The target was an Imm50 family immunity protein from Sphingobacterium.

Target sequence: MLLLNIENRDIIKGIYKEKEPRLEDLTLREVSIITGLDVRLIVKFDTRDLPESLPIKWRVRNVNCVQFVVECVDVKLKIVDIIDECQHIKLEIHKEIDSKTVVFRDVFEKVVLALEVKWIYVRSIVGYTDSYEL

Starting minibinder sequence: SIIDEILALVIKFLSKKSDDDYYEIDYYYKEKDGSLYLYLYITLYNGDDGKMILVIKIIIRLR

Predicted structure:
């Protein structure tokens, strides 16, 4: 569960309040790998799982999608196997003793991205309108 | 090196993509605070409708 595994939980609670966004039907949009003293990975993904009470600005724009930007710190890349379709992705996070295992799976349960990370931060949560989902 | 491992994983991924899909590679160099960085962008597109599927961005410190 994302809320239990991130360092800055208030950013999610500020938008979703009592509800926790589900991680079982995502669209993966971007993977950024930043090298330096450590490896950082930023993943952008979309969900159709909206807050129960939409902000007024989102309602006026007919927001139907929420984009998360998630930063993983001190990353070891295990699997990069993103093939064909980045829709209907499930994100799993498993706590270890001193790290977390982050796994993205497709509808066939195949691992498309797998990481070992130290810290997970949510950098942004932005509502937008996706017109292709009529 | 860690950079070599990252690039090998990305190259392996690109070799396995669907024949119907295509990708574009773009890059530029940026100097910041005396260090030189390579920004590498790989954009994967759906071959049927030309829509962007995924962006892979890699930022590498060269010196």
């Amino acid at each position: 569960m994302l809320l239990l595994n991130i360092e800055n939980r208030d950013i999610i609670k500020g938008i979703y309040k009592e509800k926790e966004p589900r991680l079982e039907d995502l669209t993966l949009r971007e993977v950024s790998i930043i090298t330096g003293l450590d490896v950082r990975l930023i993943v952008k993904f979309d969900t159709r799982d909206l807050p129960e009470s939409l902000p007024i600005k989102w309602r006026v724009r007919n927001v139907n999608c929420v984009q998360f930007v998630v930063e993983c710190v001190d990353v070891k890349l295990k699997i990069v196997d993103i093939i064909d379709e980045c829709q209907h992705i499930k994100l799993e996070i498993h706590k270890e003793i001193d790290s977390k295992t982050v796994v993205f799976r497709d509808v066939f349960e195949k691992v498309v991205l797998a990481l070992e990370v130290k810290w997970i931060y949510v950098r942004s949560i932005v509502g937008y309108t996706d017109s292709y989902e009529l | 090196s860690i950079i070599d491992e990252i690039l090998a994983l990305v190259i392996k991924f690109l070799s396995k993509k669907s024949d119907d899909d295509y990708y574009e590679i773009d890059y530029y160099y940026k100097e910041k605070d005396g260090s030189l960085y390579l920004y590498l962008y790989i954009t994967l597109y759906n071959g049927d409708d030309g829509k962007m599927i995924l962006v892979i961005k890699i930022i590498i410190r060269l010196r």

All structures and binding effects described here were model predictions, and experiments might show something different.

The first step combined I3N, in the binder's helix, with L54M, in its third strand. Ile3 had no stable contact with the target, while Leu54 rested against the target's Leu28, Arg29 and Ile82. In the prediction, the pair appeared detrimental to binding. Asn3 hydrogen-bonded to target Thr35 and Met54 spread over a wider patch, although binder Val55 lost its packing against target Glu30. The added contacts did not explain the decline, and neither change could be blamed alone.

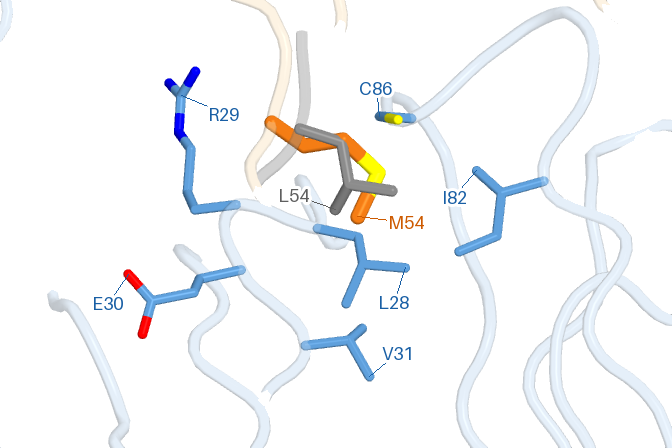
L54M beside target Leu28, Arg29, Glu30, Val31, Ile82 and Cys86, with the old side chain gray, the new one orange and target residues blue. Dashes in these pictures mark polar contacts in a single prediction; only those that persist from model to model count as bonds in the text.

The next change, I53K, replaced a third-strand isoleucine that lay against target Cys86. Modelling placed it about level with the reference, the best design so far, and it was not kept. Lys53 only grazed the target's Leu28, Arg29, Asp84 and Cys86, suggesting that close hydrophobic packing mattered little at this position.

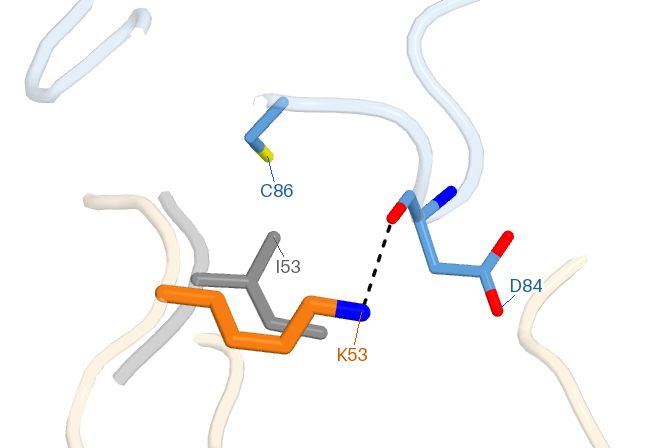
I53K with target Asp84 and Cys86.

I6M and F13N then altered the helix, where Ile6 brushed target Thr35 and Phe13 leaned on target Ile82. The predicted binding comparison went to the reference. Met6 reached the target's Ile33 and Leu77, while Asn13 stayed against Ile82 and hydrogen-bonded to the backbone of Ile83. A small amide may have been a poor substitute for an aromatic ring beside isoleucine, but the two changes were not separated.

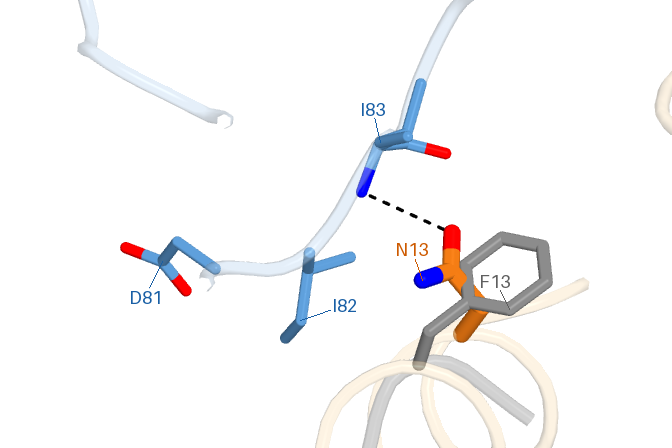
F13N near target Asp81, Ile82 and Ile83, with the old binder laid onto the new pose.

I6E put an acid in place of the same Ile6, with its light touch on target Thr35. With this change, affinity was expected to fall sharply. Glu6 lay against target Leu77, and binder Arg61 lost its backbone hydrogen bond to target Thr35. The likely cost was placing a charge in hydrophobic surroundings, where it would give up water without finding a partner.

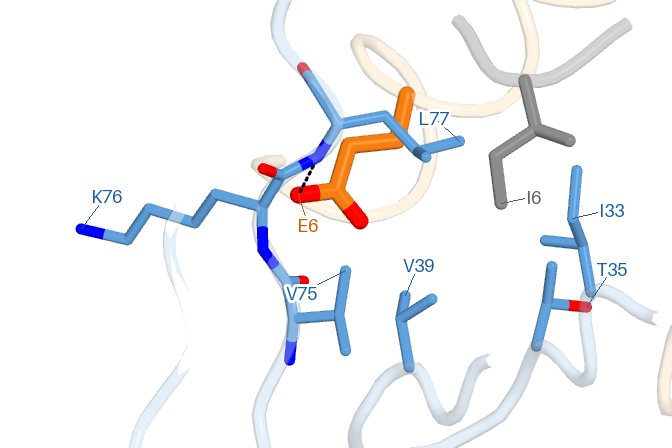
I6E among target Ile33, Thr35, Val39 and Leu77.

L9M and K57R came together. In the helix, Leu9 touched target Val80. In the third strand, Lys57 formed a salt bridge with the target's Glu30, lay against Ser32 and made backbone hydrogen bonds with Val31 and Ile33. The pair appeared inconsequential for predicted binding and was dropped. Met9 extended to target Leu77, and Arg57 kept the lysine's interactions while adding a hydrogen bond to target Ser32. Both changes preserved the original chemistry, which probably explained the tie.

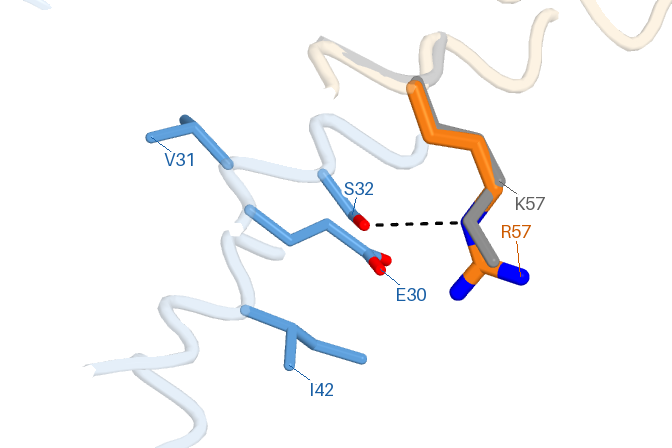
K57R with target Glu30, Val31 and Ser32.

L9F, made alone, put a ring where Leu9 met target Val80. The computation placed it above the reference, and it became the new reference. Phe9 covered both Val80 and Ile82 of the target. Its broad, rigid side chain plausibly filled this hydrophobic patch more fully than leucine had.

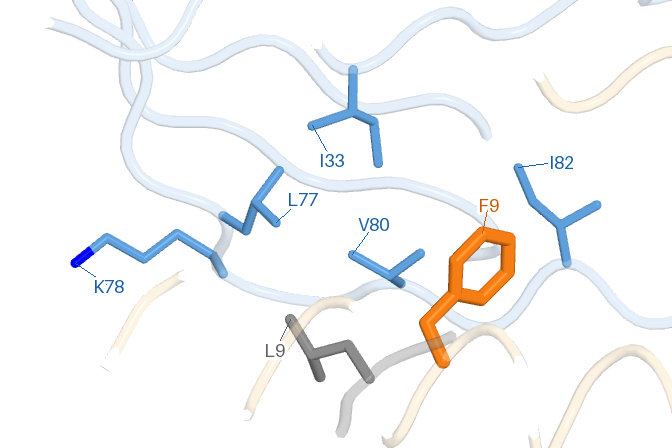
L9F with target Ile33, Leu77, Val80 and Ile82.

K12R changed a helix lysine that formed a salt bridge with target Asp81 and rested on target Ile83. Against the reference, the variant was at a predicted disadvantage. Arg12 retained the bridge and hydrogen-bonded to the backbone of target Val80, but no longer packed against Ile83, and binder Leu44 and Ile53 came away from target Asp84 and Glu85. The bulkier charged group may have disturbed the fit along this target loop.

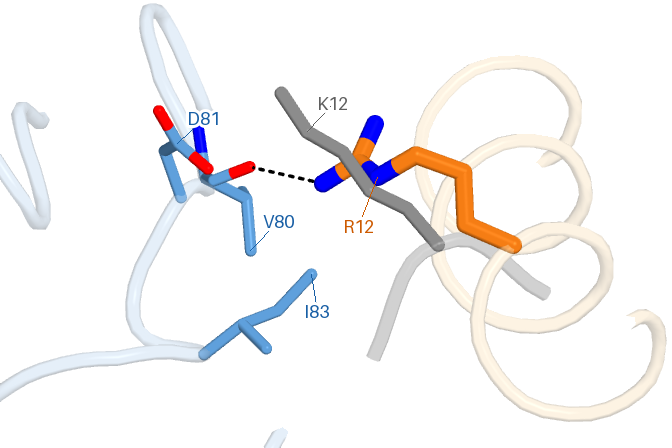
K12R with target Val80, Asp81 and Ile83.

The next step paired K51R with I60L. Lys51, in a binder loop, had no persistent contact in the current reference, and Ile60, in the third strand, only skimmed target Thr35. Affinity was expected to increase, and both changes were carried forward. Arg51 lay against target Tyr132 and formed a salt bridge with target Asp130, despite approaching the positive charge of target Arg29. Leu60 remained marginal. Arginine's flat, charged tip, well suited to an acid beside an aromatic ring, was the likelier source of the gain, though it was not tested alone.

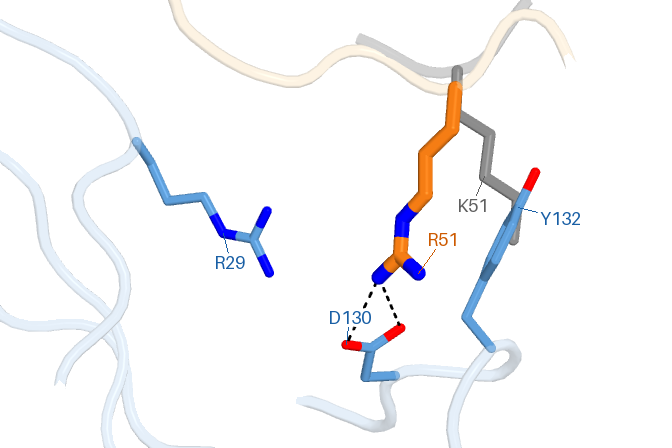
K51R with target Arg29, Asp130 and Tyr132.

L44Y enlarged a leucine in the binder's second strand that rested against target Asp84. It appeared strongly detrimental to modelled binding. Tyr44 made no lasting contact, and the binder's Phe9 and Phe13 both lost target Ile82, with Phe13 also leaving Ile83. The larger side chain may have shifted the target loop away from these rings.

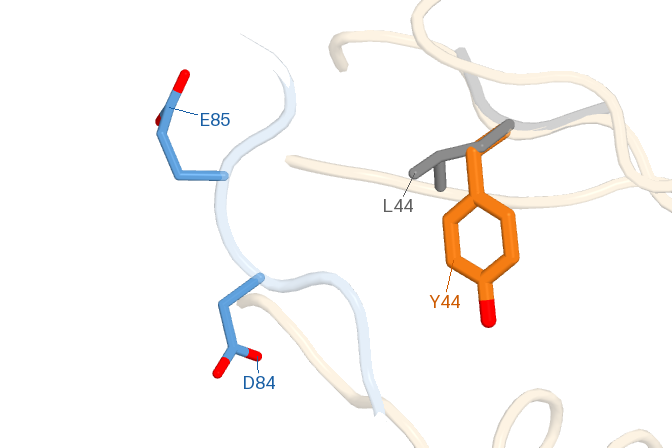
L44Y near target Asp84 and Glu85.

L54V shortened the third-strand leucine that lay on target Leu28 and Arg29. The prediction put it far below the reference. Val54 kept both partners and added target Cys86, but binder Phe9 lost target Ile82 and binder Ile53 lost target Glu85. Since the variant containing methionine had also declined, leucine's particular shape may have mattered more than the number of neighbors touched.

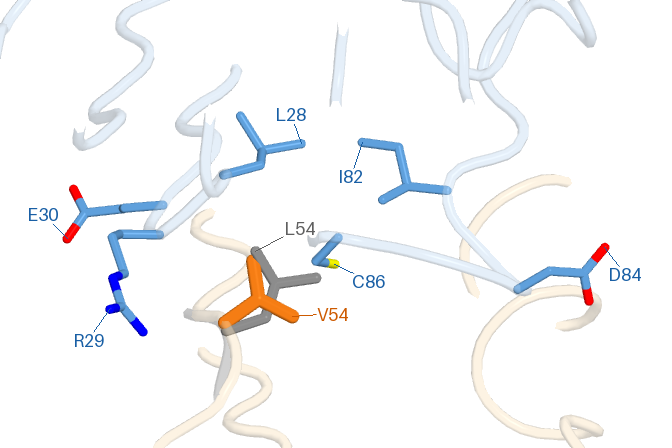
L54V with target Leu28, Arg29, Ile82 and Cys86.

I58V trimmed another third-strand residue, one only loosely in touch with target Ile33. Variant and reference roughly tied in computed binding, so Ile58 stayed. Val58 was just as marginal, and binder Phe9 gained contact with target Ile33. The missing methyl group had probably contributed little.

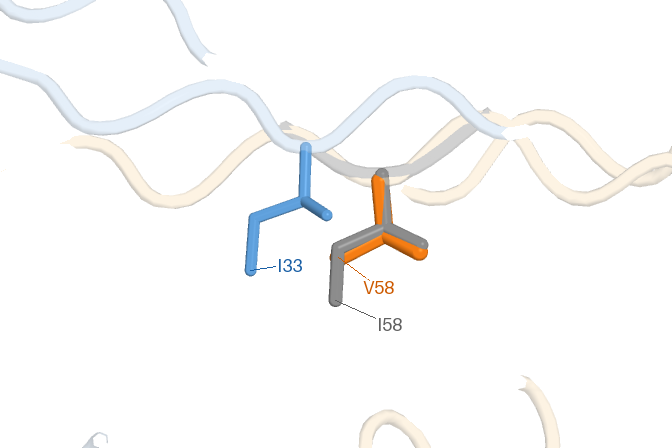
I58V beside target Ile33.

L60E introduced a charge where Leu60 glanced off target Thr35. Affinity was predicted to drop steeply. Glu60 touched Thr35 just as lightly, but the binder's helix lost the Lys12 bridge to target Asp81, the Phe13 contact with target Ile82 and the Lys16 contact with target Ile83. Isoleucine and leucine had both been accommodated here, so a hydrophobic residue may have been needed to support the binder's own fold.

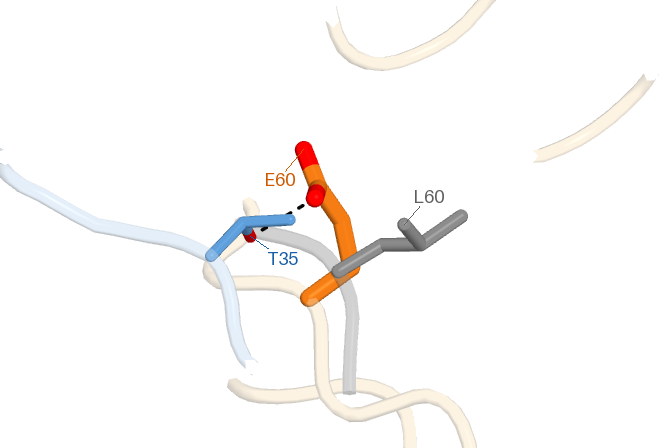
L60E beside target Thr35.

S18K and L44R replaced two binder residues near target Asp84: Ser18, in a loop, brushed it, and Leu44 lay against it. Together they appeared unfavorable for predicted binding. Lys18 found no stable partner, while Arg44 hydrogen-bonded to the backbone of target Ile83 and Asp84. Binder Phe9, Lys12 and Phe13 lost target Ile82, Asp81 and Ile83, respectively. As with tyrosine, a larger residue at position 44 may have unsettled the loop, although S18K could have contributed.

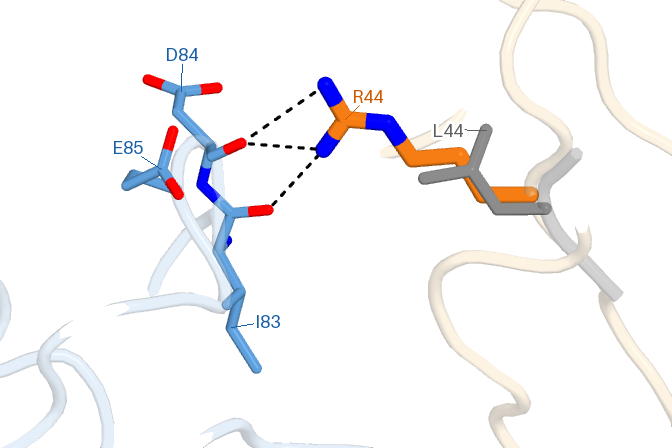
L44R with target Ile83, Asp84 and Glu85.

I2E changed the start of the helix, where Ile2 nestled against target Val39 and Leu77. The model ranked it below the reference. Glu2 kept only Val39, and farther along the helix both phenylalanines lost target Ile82 and Lys12 lost its salt bridge. Removing a hydrophobic anchor at one end probably changed how the whole helix sat.

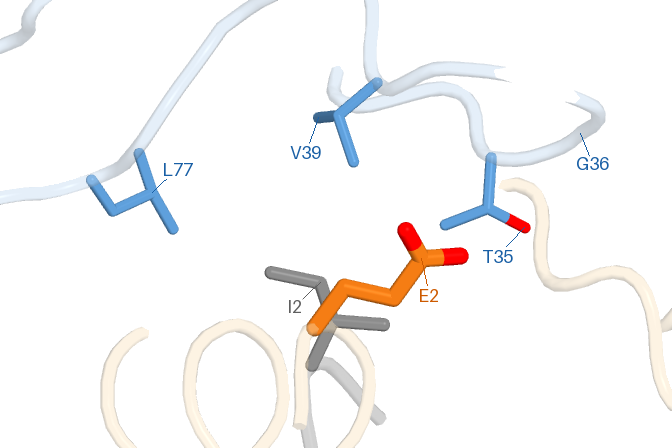
I2E with target Thr35, Gly36, Val39 and Leu77.

K16D and I53F were made together, replacing a helix lysine that rested on target Ile83 and a strand isoleucine that rested on target Glu85. The reference held the advantage in predicted binding. Asp16 had no regular contact, while Phe53 stayed on Glu85. Because position 53 had earlier tolerated lysine, suspicion fell mainly on the charge reversal near the acidic target loop, though neither change was isolated.

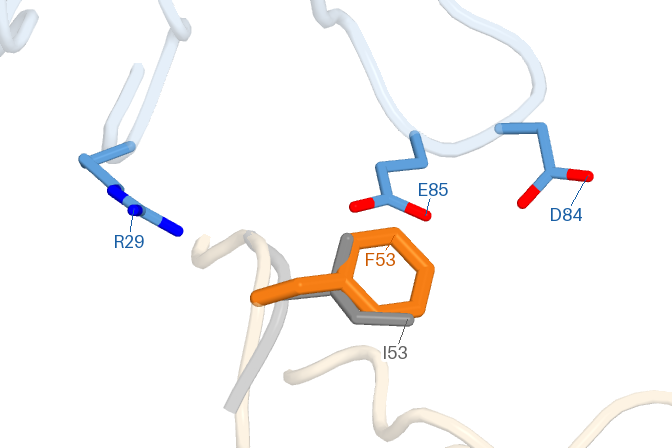
I53F with target Arg29, Asp84 and Glu85.

K17S came with V55D. Lys17, in a binder loop, just reached target Ile83. Val55, in the third strand, lay against target Glu30 and made backbone hydrogen bonds with target Arg29 and Val31. Affinity was expected to decrease greatly. Ser17 lost touch with the target, and Asp55 kept the backbone bonds but placed its negative charge beside Glu30. Both helix phenylalanines also left target Ile82. Repulsion and aspartate's poor fit to strands were plausible causes, though K17S may have shared responsibility.

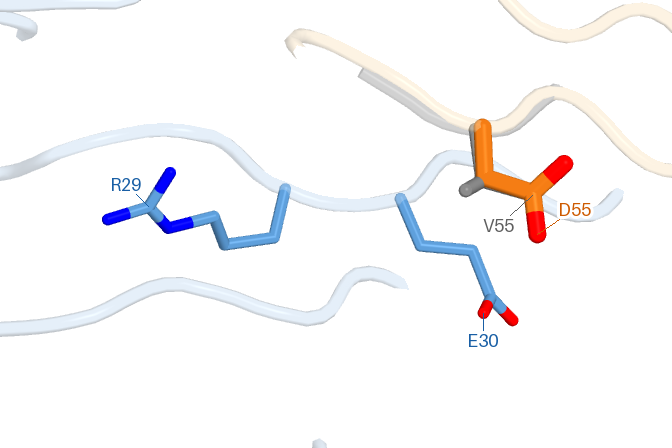
V55D with target Arg29 and Glu30.

K30E reversed the charge of the binder's Lys30, a first-strand residue with no sustained target contact. It appeared beneficial to predicted binding and joined the reference. The new glutamate made no such contact either, although binder Lys17 gained a hydrogen bond to the backbone of target Ile83. The contacts offered no direct explanation, and the effect may have arisen within the binder.

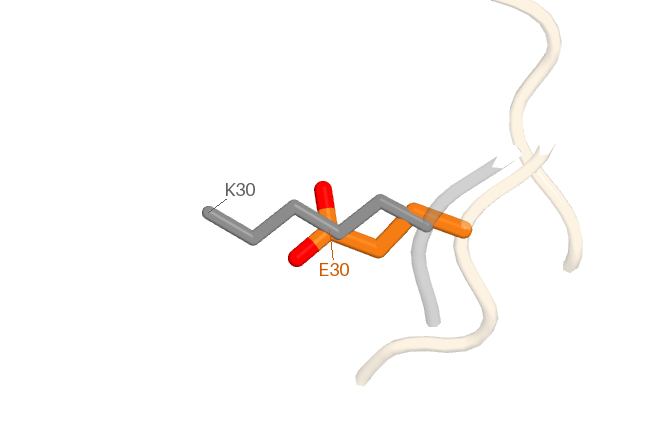
K30E, with no target residue close enough to be drawn.

D20R reversed another charge, at a binder loop aspartate that made no stable contact. The calculation placed it about level with the reference, which was retained. Arg20 also stayed clear of the target. Binder Lys16 gained a salt bridge to target Asp84 while binder Lys17 lost its hydrogen bond, shifts that may have offset each other.

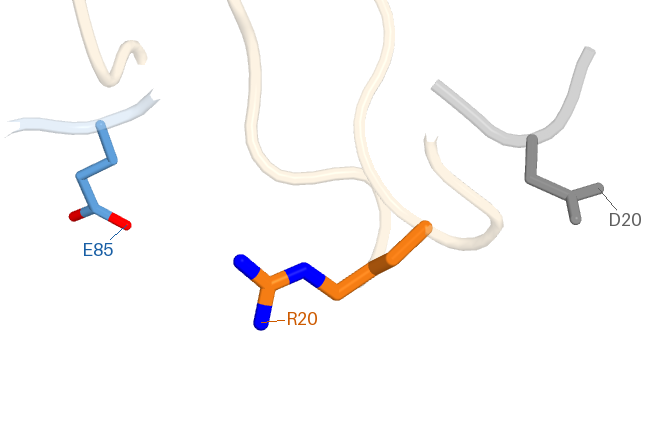
D20R and target Glu85, with the old binder laid onto the new pose.

K16R was combined with I59T. Lys16 lay on target Ile83, while Ile59, in the third strand, covered target Ile34 and made backbone hydrogen bonds with target Ile33 and Thr35. The modelled comparison favored the reference. Arg16 hydrogen-bonded to the backbone of target Ile83 and Asp84, and Thr59 kept the isoleucine's contacts, but both phenylalanines lost target Ile82 and Lys12 lost its bridge. Either a disturbed loop or poorer hydrophobic cover of Ile34 could have been responsible.

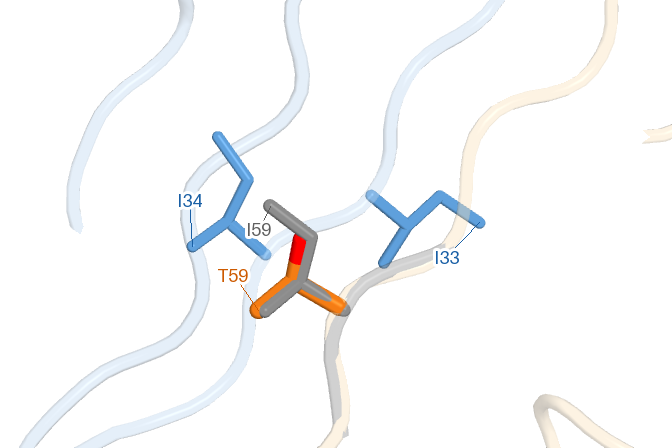
I59T with target Ile33 and Ile34.

The best design overall carried L9F, K30E, K51R and I60L. It was predicted to bind far better than the starting design, with a confidently modelled interface.

Final sequence: SIIDEILAFVIKFLSKKSDDDYYEIDYYYEEKDGSLYLYLYITLYNGDDGRMILVIKIILRLR

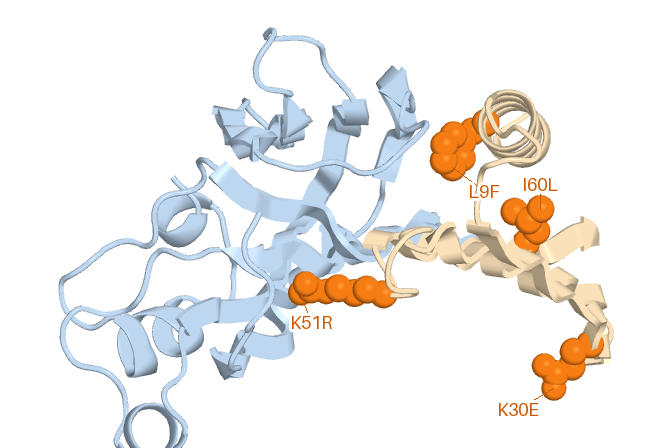
The final complex, with the target pale blue, the binder pale orange and the side chains that differ from the start shown as orange spheres.

For this target, the predictions favored a binder strand paired through Val55, Lys57 and Ile59 with the target backbone from Arg29 to Thr35. They supported leucine at binder position 54 and were consistent with a positive residue at 57, opposite target Glu30, and hydrophobic residues at 55, 59 and 60. Alongside the strand, they favored a helix offering Ile2, Ile6, Phe9 and Phe13 to the target's hydrophobic Ile33, Val39, Leu77, Val80 and Ile82. Binder Lys12 suited target Asp81, and Arg51 probably suited target Asp130 and Tyr132. Glutamate was preferred at binder position 30 for unclear reasons, while positions 20, 53 and 58 showed some tolerance.

The predictions argued against acids at binder positions 2, 6 and 60, and probably at 16 and 55, as well as larger residues at 44 and valine at 54. New hydrogen bonds to the target loop around Ile83 were no guarantee of improvement, and many variants with weaker predicted binding had lost the packing of Phe9 or Phe13 against target Ile82.